# Reading a nanobody's interface with a TlpA family reductase

Our starting design is a nanobody of 121 residues that meets its target with all three binding loops, CDR1, CDR2 and CDR3, and part of its framework. The target is a TlpA family protein disulfide reductase from Hymenobacteraceae.

Target sequence: MKKRILLLSLLGILIMAYSAQAQQVPVIKYDGLQKLRNQPHDTLYVVNFWATWCRPCVKELPYFEAASQRYKNQPVKVLLVSMDAVEDLDTRVKPFIKKRNMQATVLLLDEVDGNSWIDKIEPKWSGAIPATMVFNNKRGVYEFREAEMTEQELTSLIEKYK

Starting nanobody: EVQLVESGGGLVQPGGSLRLSCAASGRTDAILSNGWFRQAPGKGRELVASIFISSGRTYYPDSVEGRFTISRDNAKRMVYLQMNSLRAEDTAVYYCAALAITEEGGQKRYWGQGTQVTVSS

The two are predicted to dock like this:
């Protein structure tokens, strides 16, 4: 009787540990990106613009994944905004996320083209990716990096403002 | 990697029409989208038309919708802006833009040098 209760308890723990949900990729328009940019929380938002076809973007993604895990219990939120075409969501973006076991939040920005929204996010942005935007509106923090970053550069940026 | 040269600007009367042209050269097969922007004196640059290459979807702000049309001729590597029913407030320098994939596999927006459009009686 005690061994059967112990086995059921261990199975329950394993089921709870194994029941992590599959990664969702919400599709947003510019208004969704604008709502994100205007979040009032005392949280450092780390927003990375990337695409599956962008080789320098893909090279830096592990650093953003690591940061998402490192800061998961701190007021730091890493968001990966894919600029892939929405037609490629199921065939490229979701398989890419699954293959790499990505845990950070991924959003897909479904705008017709970057010419319609890039200047609204950052007027000095050339439209180049990879690019990273960090902000905390509660504390008046804002910085935009139009560059590929090393893990040390990303960590230093987060530590500066967290 | 992408060069853009605008032409076709000039002086036109209110209610008139004008067609702008943009010649693209370099890595034109890497272009994801084309756009036309304008900048009036003392104002910021604003989008007036764009086209996403893969889908053919277009965008126009309310200020020009129904009057301006963006189009492409892929064989000639040309982008056009047809401007009809022109108004004094359409007076600006007009810029052609292209958002393109770079050789490094990233993305960048390229600009032409601009062409002046003046709507005046």
């Amino acid at each position: 009787m005690k061994k059967r209760i112990l086995l059921l308890s261990l199975l329950g723990i394993l089921i709870m540990a194994y029941s992590a949900q599959a990664q969702q990729v919400p599709v947003i328009k510019y208004d969704g990106l604008q709502k994100l940019r205007n979040q009032p929380h005392d949280t450092l938002y780390v927003v990375n613009f990337w695409a599956t076809w962008c080789r320098p973007c893909v090279k830096e993604l592990p650093y953003f994944e690591a940061a998402s895990q490192r800061y998961k219990n701190q007021p730091v939120k890493v968001l990966l905004v894919s600029m892939d075409a929405v037609e490629d969501l199921d065939t490229r973006v979701k398989p890419f996320i699954k293959k790499r076991n990505m845990q950070a939040t991924v959003l897909l920005l479904d705008e017709v083209d970057g010419n319609s929204w890039i200047d609204k996010i950052e007027p000095k942005w050339s439209g180049a990716i990879p690019a990273t935007m960090v902000f905390n509106n509660k504390r008046g923090v804002y910085e935009f990096r139009e560059a590929e970053m090393t893990e040390q550069e990303l960590t230093s940026l987060i530590e500066k403002y967290k | 990697e992408v060069q853009l040269v605008e032409s076709g600007g000039g002086l036109v009367q209110p209610g008139g029409s004008l067609r702008l042209s943009c010649a693209a050269s370099g890595r034109t097969d890497a272009i994801l989208s084309n756009g036309w922007f304008r900048q009036a004196p003392g104002k910021g640059r604003e989008l007036v038309a764009s086209i996403f290459i893969s889908s053919g979807r277009t965008y126009y702000p309310d200020s020009v919708e129904g009057r301006f049309t963006i189009s492409r001729d892929n064989a000639k590597r040309m982008v056009y802006l047809q401007m009809n029913s022109l108004r004094a407030e359409d007076t600006a320098v007009y810029y052609c833009a292209a958002l393109a994939i770079t050789e490094e596999g990233g993305q960048k927006r390229y600009w032409g040098q601009g062409t002046q459009v003046t709507v005046s009686s």

Numbering runs sequentially along each chain and follows no antibody scheme. The binder's Leu32, Ile101 and Gln107 gather around target Trp53, while the CDR3 backbone hydrogen-bonds to target Arg55 and Ile129. Target Asn115 lies against framework Phe37 and Leu47 and hydrogen-bonds with the binder's Ser33 and Arg109. CDR2 covers the target's acidic loop from Asp110 to Asp113.

Every structure here is computed, and every effect comes from comparing predicted interfaces, with nothing measured. Each mutant is made from, and judged against, the best design so far, which we call the parent.

## Where CDR1 and CDR3 meet the target

Should we prioritize Ser33→Gly, in CDR1, when choosing which binders to make? Yes, predicted binding rises sharply. Serine rests on target Asp113 and hydrogen-bonds to target Asn115, whereas glycine only grazes them. Elsewhere, the binder's Arg109 gains a hydrogen bond to the backbone of target Ser126.

Giving up a hydrogen bond can pay if the side chain that makes it is in the way, and here its removal may let the nanobody settle more comfortably. This mutant becomes the parent.

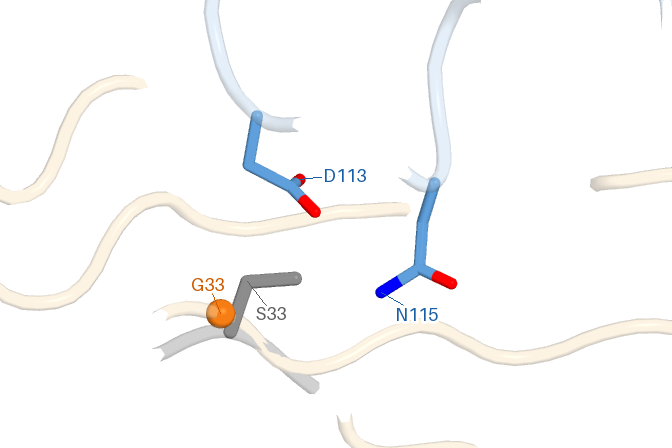
Ser33→Gly beside target Asp113 and Asn115, with the old side chain in gray, the new residue in orange and the target's residues in blue. Only one of the repeated predictions is pictured each time, with dashes for its possible hydrogen bonds; only those that persist from model to model count as bonds in the text.

How would you characterise the effect of Gln107→Met, in CDR3? It is strongly unfavourable: modelled binding suffers, and the parent stands. Methionine keeps the packing on target Trp53 and Ile129 and the backbone pairing with Ile129, and even reaches target Met83. But it lacks the amide with which glutamine hydrogen-bonds to the backbone of target Gly127.

The binder's Phe52, Tyr59 and Leu99 also lose their respective contacts with target Ala85, Val112 and Asn115. Glutamine's polar tip may therefore help position the whole interface.

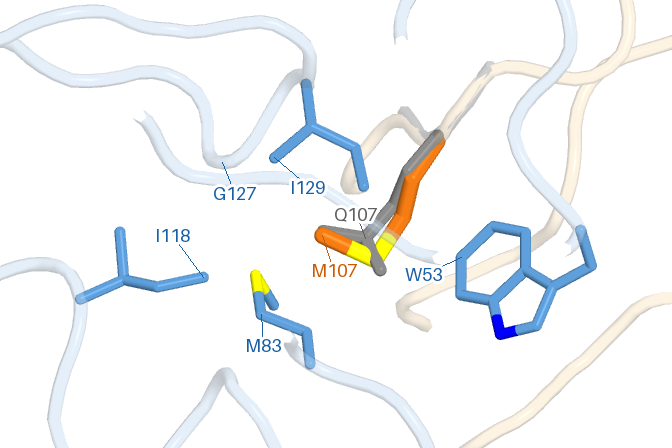
Gln107→Met among target Trp53, Met83, Ile118, Gly127 and Ile129.

What happens to predicted affinity with Leu99→Thr, also in CDR3? It falls steeply, so we keep leucine. In the parent, this side chain lies across target Gly114, Asn115, Ile118 and Gly127. The mutant cannot be placed reliably on the target, leaving no new contacts to inspect. A reasonable inference is that threonine, shorter and more polar, cannot fill the space that leucine occupies.

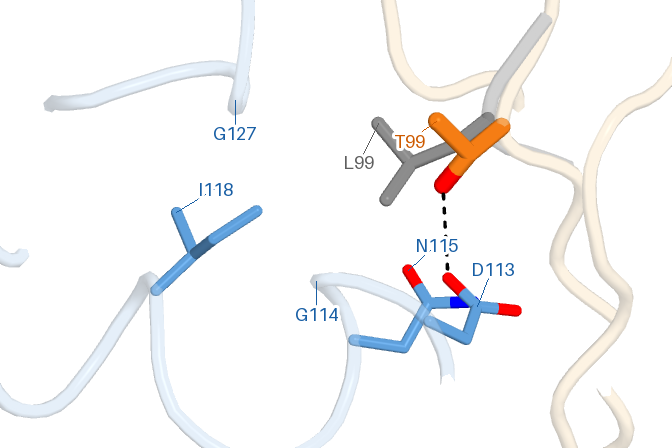
Leu99→Thr with target Asp113, Gly114, Asn115, Ile118 and Gly127.

Is Gly106→Ile, further along CDR3, likely to strengthen binding? No, it is predicted to weaken it greatly, and glycine stays. The parent's glycine skims target Trp53, Cys54, Pro56 and Ile129, while the mutant yields no trustworthy bound arrangement. The binder residues on either side both use their backbones to hydrogen-bond to the target, so this stretch may need glycine's flexibility or its small size.

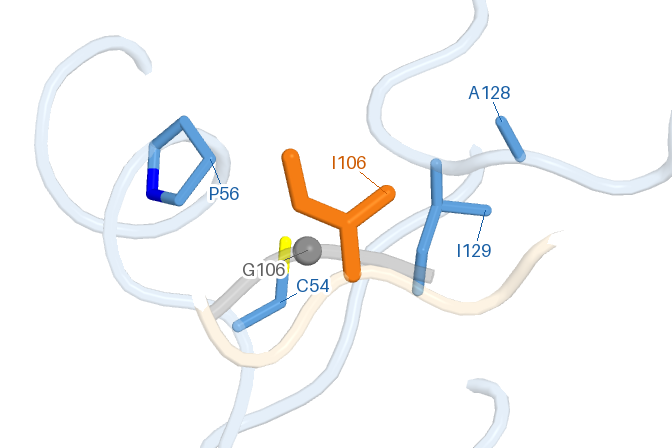
Gly106→Ile near target Cys54, Pro56, Ala128 and Ile129.

True or false: Gly35→Asn, in CDR1, would boost affinity? False; computed affinity drops a long way, and the change is discarded. Gly35 makes only glancing contact with target Asn115, and with asparagine in its place the complex is too uncertain to interpret. Since other binder residues already surround target Asn115, there may be no room for another side chain.

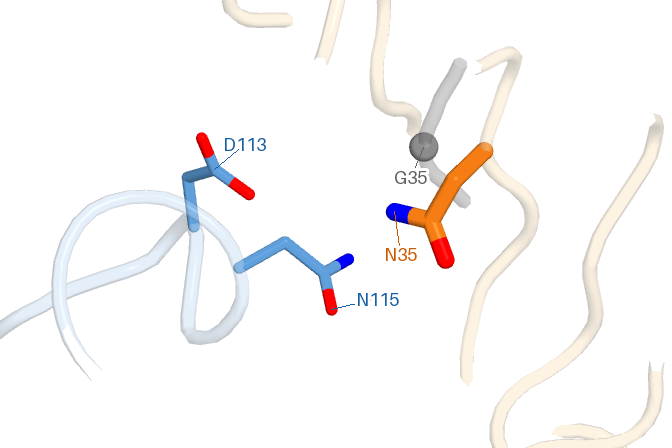
Gly35→Asn next to target Asp113 and Asn115.

## CDR2 and the surface around target Val112

Does Phe52→Arg, in CDR2, deserve priority among the binders we might make? Yes, predicted binding rises. Arginine preserves phenylalanine's packing on target Ala85, Val112 and Asp113, and adds hydrogen bonds to the backbone of target Glu111 and Val112.

Its long hydrocarbon stem can stand in for the ring while its tip donates to backbone carbonyls, which probably explains the gain. A positive charge should also suit this acidic loop, although no salt bridge appears. The parent now carries Ser33→Gly + Phe52→Arg.

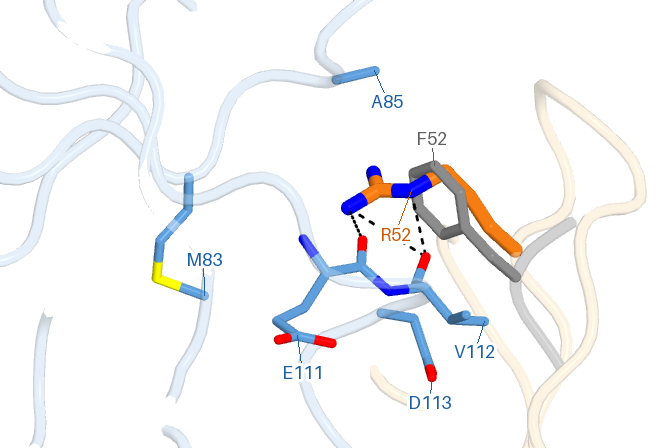
Phe52→Arg with target Met83, Ala85, Glu111, Val112 and Asp113.

What sort of effect does Ser50→Ile have, in the same loop? An unfavourable one: expected binding suffers, and serine stays. Serine just brushes target Val112, Asp113, Asn115 and Ser116, whereas isoleucine packs against all of these except Asp113. However, the binder's Arg52 loses its hydrogen bond to target Glu111, and its Tyr59 comes off target Ser116. The added bulk seems to win local contact by displacing useful neighbours.

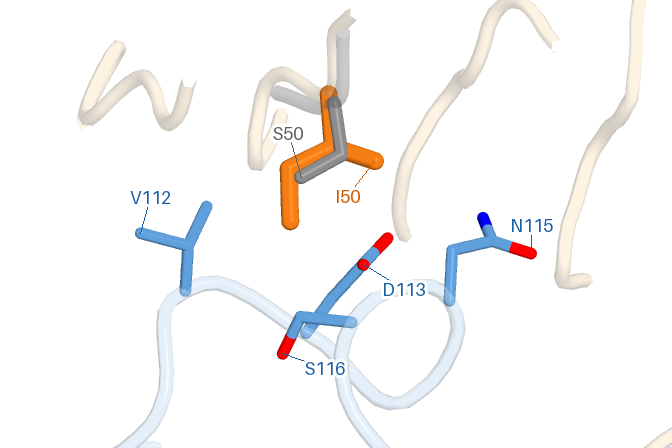
Ser50→Ile facing target Val112, Asp113, Asn115 and Ser116.

## Around target Asn115 and Pro56

How does predicted affinity respond to Leu99→Ser, in CDR3? It falls heavily, and the parent is retained. Leucine covers target Gly114, Asn115 and Ile118, but serine scarcely reaches Asn115. The bond from binder Arg109 to target Ser126 goes too. Serine and threonine together suggest that this position needs a hydrophobic side chain long enough to reach the target.

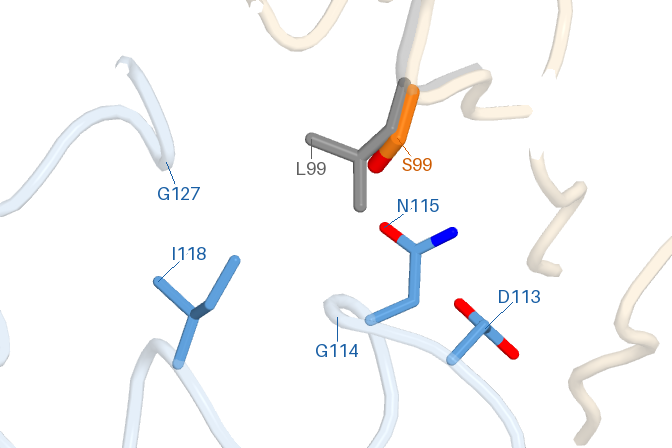
Leu99→Ser with target Asp113, Gly114, Asn115, Ile118 and Gly127.

Would you expect Gly33→Asn, in CDR1, to strengthen binding? No, modelled binding is much weaker, so glycine remains. Asparagine replaces glycine's faint contact with target Asp113 and Asn115 with a hydrogen bond to the backbone of target Val112. Meanwhile, binder Leu99 loses its packing on target Asn115, and binder Arg109 its bond to target Ser126. As with the original serine, a local hydrogen bond appears to come at the expense of the wider fit.

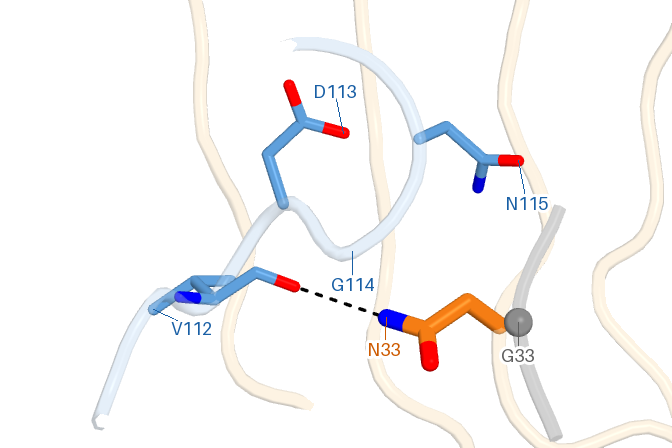
Gly33→Asn beside target Val112, Asp113, Gly114 and Asn115.

True or false: Gly106→Lys, in CDR3, would raise affinity? False; predicted affinity goes down, and we leave the change behind. Lysine leans on target Pro56, which glycine hardly contacts, but the backbone hydrogen bond between binder Gln107 and target Ile129 disappears. Since both a charged and a hydrophobic replacement fare worse, glycine's value probably lies in the loop shape it allows.

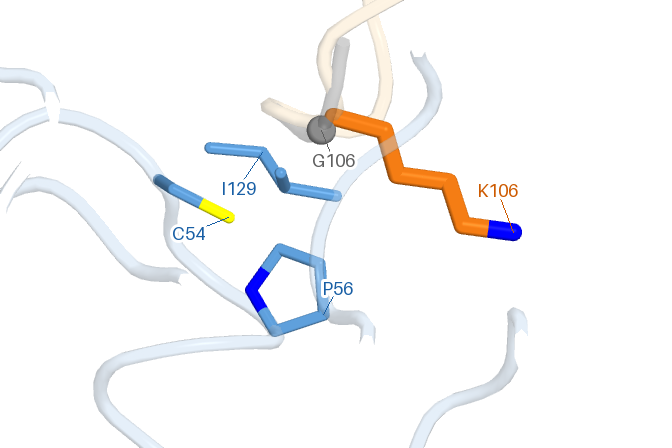
Gly106→Lys near target Cys54, Pro56 and Ile129.

## The charged surface facing CDR2

Should Arg57→Lys, in CDR2, move up our list of binders to make? There is no particular reason; predicted binding is about the same, and arginine stays. Arginine forms a salt bridge with target Asp110 but sits near the like charge of target Lys29. Lysine gives up both and pairs with target Glu87 instead. With alternative acidic partners in reach, the trade appears roughly even.

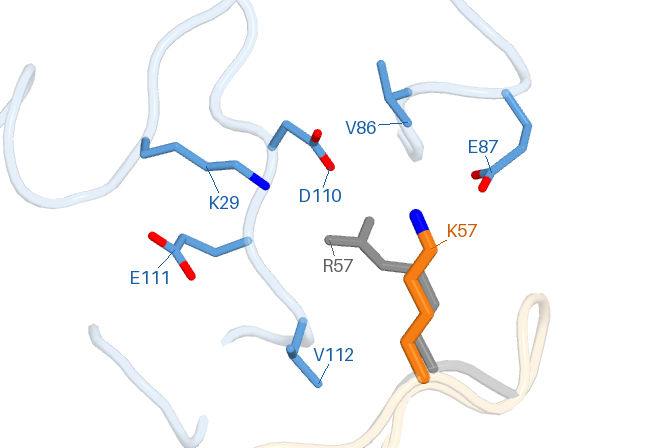
Arg57→Lys amid target residues including Lys29, Glu87 and Asp110.

How should we characterise Tyr59→Lys, close by in CDR2? It is neutral: computed binding is essentially unaltered, and the parent keeps tyrosine. The ring rests on target Val112 and Ser116. Lysine holds on to Val112, lets go of Ser116 and forms a salt bridge with target Glu111. Charged groups must shed some water to pair, so the new bridge may do no more than repay the lost packing.

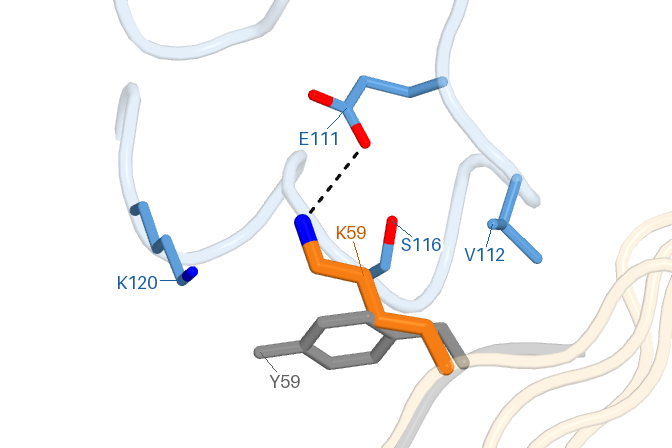
Tyr59→Lys with target Glu111, Val112, Ser116 and Lys120.

## CDR1 and CDR3 across target Asn115, Trp53 and Arg55

What does Gly35→Ser, in CDR1, do to predicted affinity? It lowers it, so glycine is kept. Serine both packs against and hydrogen-bonds to target Asn115, which glycine only skims, yet binder Arg109 loses its bond to target Ser126. Taken with the asparagine mutant, this suggests a crowded spot where a small side chain costs something and a larger one costs more.

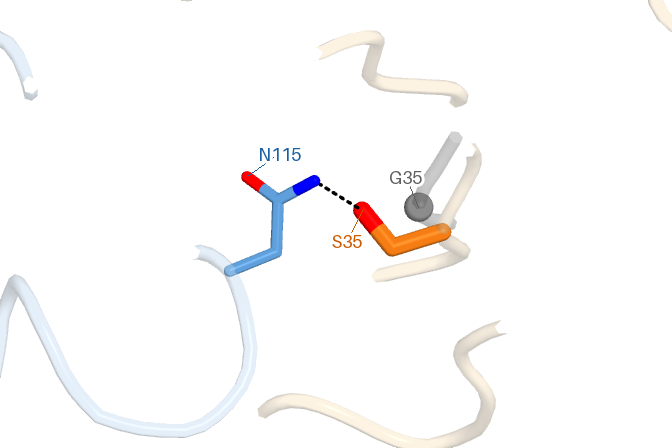
Gly35→Ser beside target Asn115.

Is Ile101→Met, in CDR3, likely to tighten binding? No, it is predicted to be neutral, and isoleucine stays. Either side chain lies against target Trp53. The broad tryptophan ring seems to accept a branched or an unbranched hydrophobic partner about equally well.

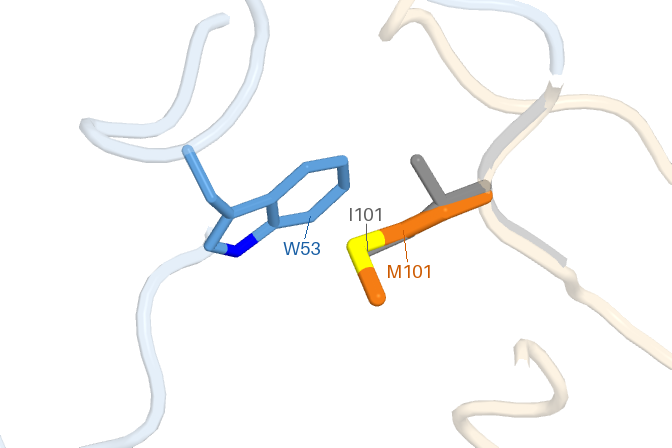
Ile101→Met against target Trp53.

True or false: Asn34→Leu, in CDR1, would boost affinity? False; modelled affinity stays about level, and the parent is unchanged. Both residues make only marginal contact with target Asp113 and Asn115. Although it sits between two sensitive glycines, this side chain seems to contribute little, a reminder that neighbours in sequence can have very different roles.

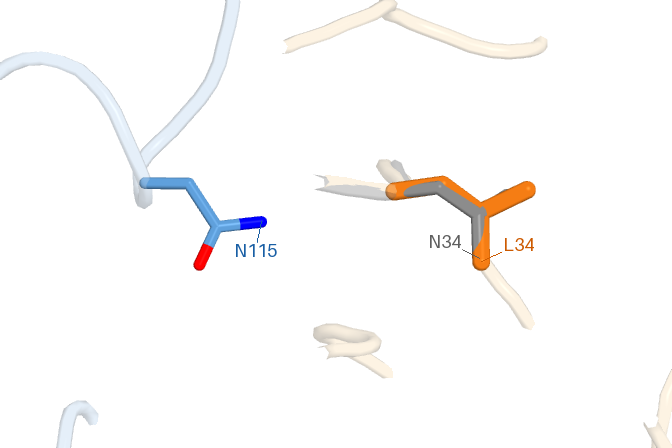
Asn34→Leu near target Asn115.

Should we prioritize Gly33→Arg, in CDR1? No, set it aside; predicted binding falls sharply. Glycine sits lightly against target Asp113 and Asn115, and the arginine mutant has no dependable placement on the target. You might expect the target's aspartate to welcome a positive charge, but serine, asparagine and arginine all fare far worse than glycine here. Lack of space is the simplest inference that covers them all.

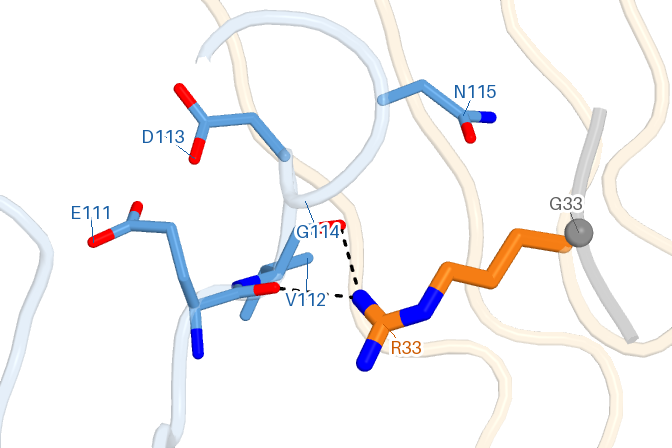
Gly33→Arg alongside the target stretch from Glu111 to Asn115.

What is the effect of Glu103→Gln, in CDR3? It is neutral: expected binding hardly moves, and glutamate stays. This position hydrogen-bonds to target Arg55 through its own backbone, and glutamine does the same. That may be why removing the negative charge matters so little.

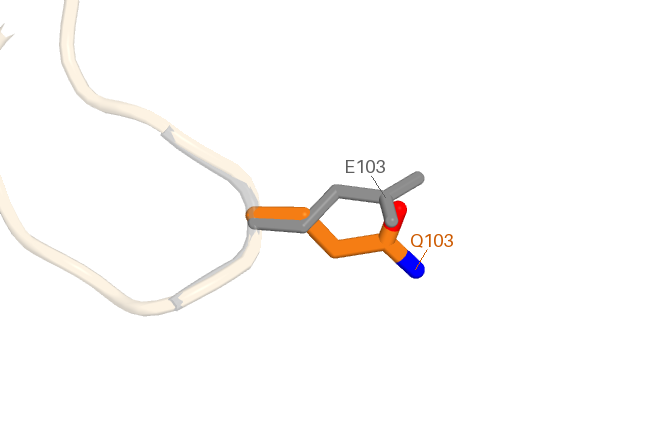
Glu103→Gln, with no target residue close enough to be drawn.

Where does predicted affinity go with Leu32→Met, in CDR1? It holds steady, and we keep leucine. Methionine takes over leucine's packing on target Trp53 and finds no new partner. As at binder position 101, a hydrophobic side chain of similar size appears to do the same job.

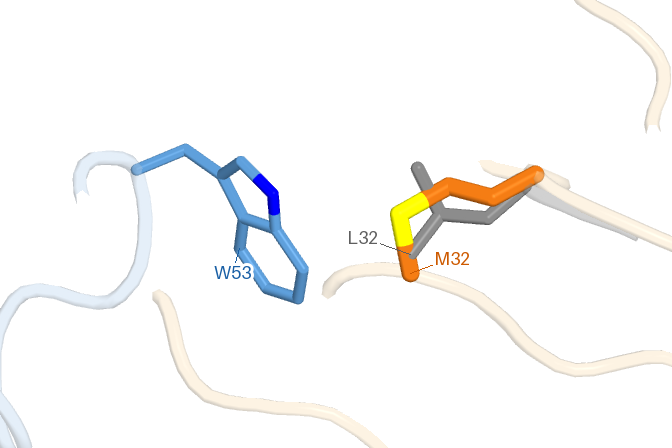
Leu32→Met against target Trp53.

## The whole interface

The best design is Ser33→Gly + Phe52→Arg. It is predicted to bind far better than the starting nanobody, and its interface is modelled with confidence.

Final nanobody: EVQLVESGGGLVQPGGSLRLSCAASGRTDAILGNGWFRQAPGKGRELVASIRISSGRTYYPDSVEGRFTISRDNAKRMVYLQMNSLRAEDTAVYYCAALAITEEGGQKRYWGQGTQVTVSS

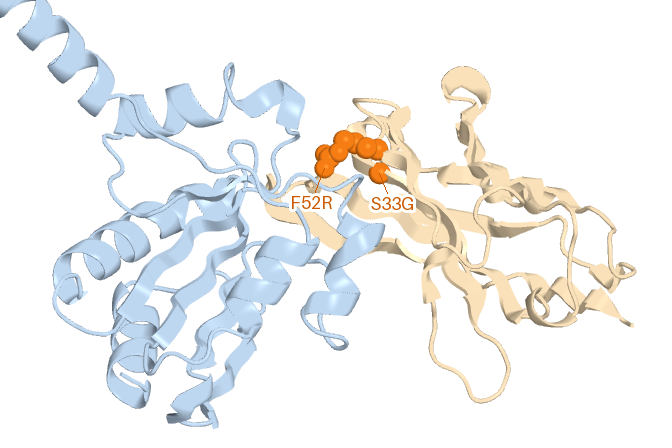
The whole final complex, with the target in pale blue, the binder in pale orange and the changes Ser33→Gly + Phe52→Arg as orange spheres.

So what does this target want from a binder? In CDR3, the predictions favor leucine at 99, reaching target Gly114, Asn115 and Ile118, and glutamine at 107, which combines packing with hydrogen bonds to the target backbone. In CDR2, they favor arginine at 52, which both packs on the acidic loop and bonds to its backbone. Binder Phe37, Leu47 and Arg109 surround target Asn115, and Arg109 also reaches target Asp119 and Ser126, though no mutant tests these binder positions directly.

The predictions also favor leaving room, with glycine at binder positions 33, 35 and 106 and serine over isoleucine at 50. They are more tolerant elsewhere, accepting methionine at 32 or 101, lysine at 57 or 59, leucine at 34 and glutamine at 103, each without clear gain.

What they disfavor is a short polar residue at 99, methionine in place of the amide at 107, and added bulk at those small residues. On this surface, a new contact is often a poor bargain when it disturbs the ones the binder already makes.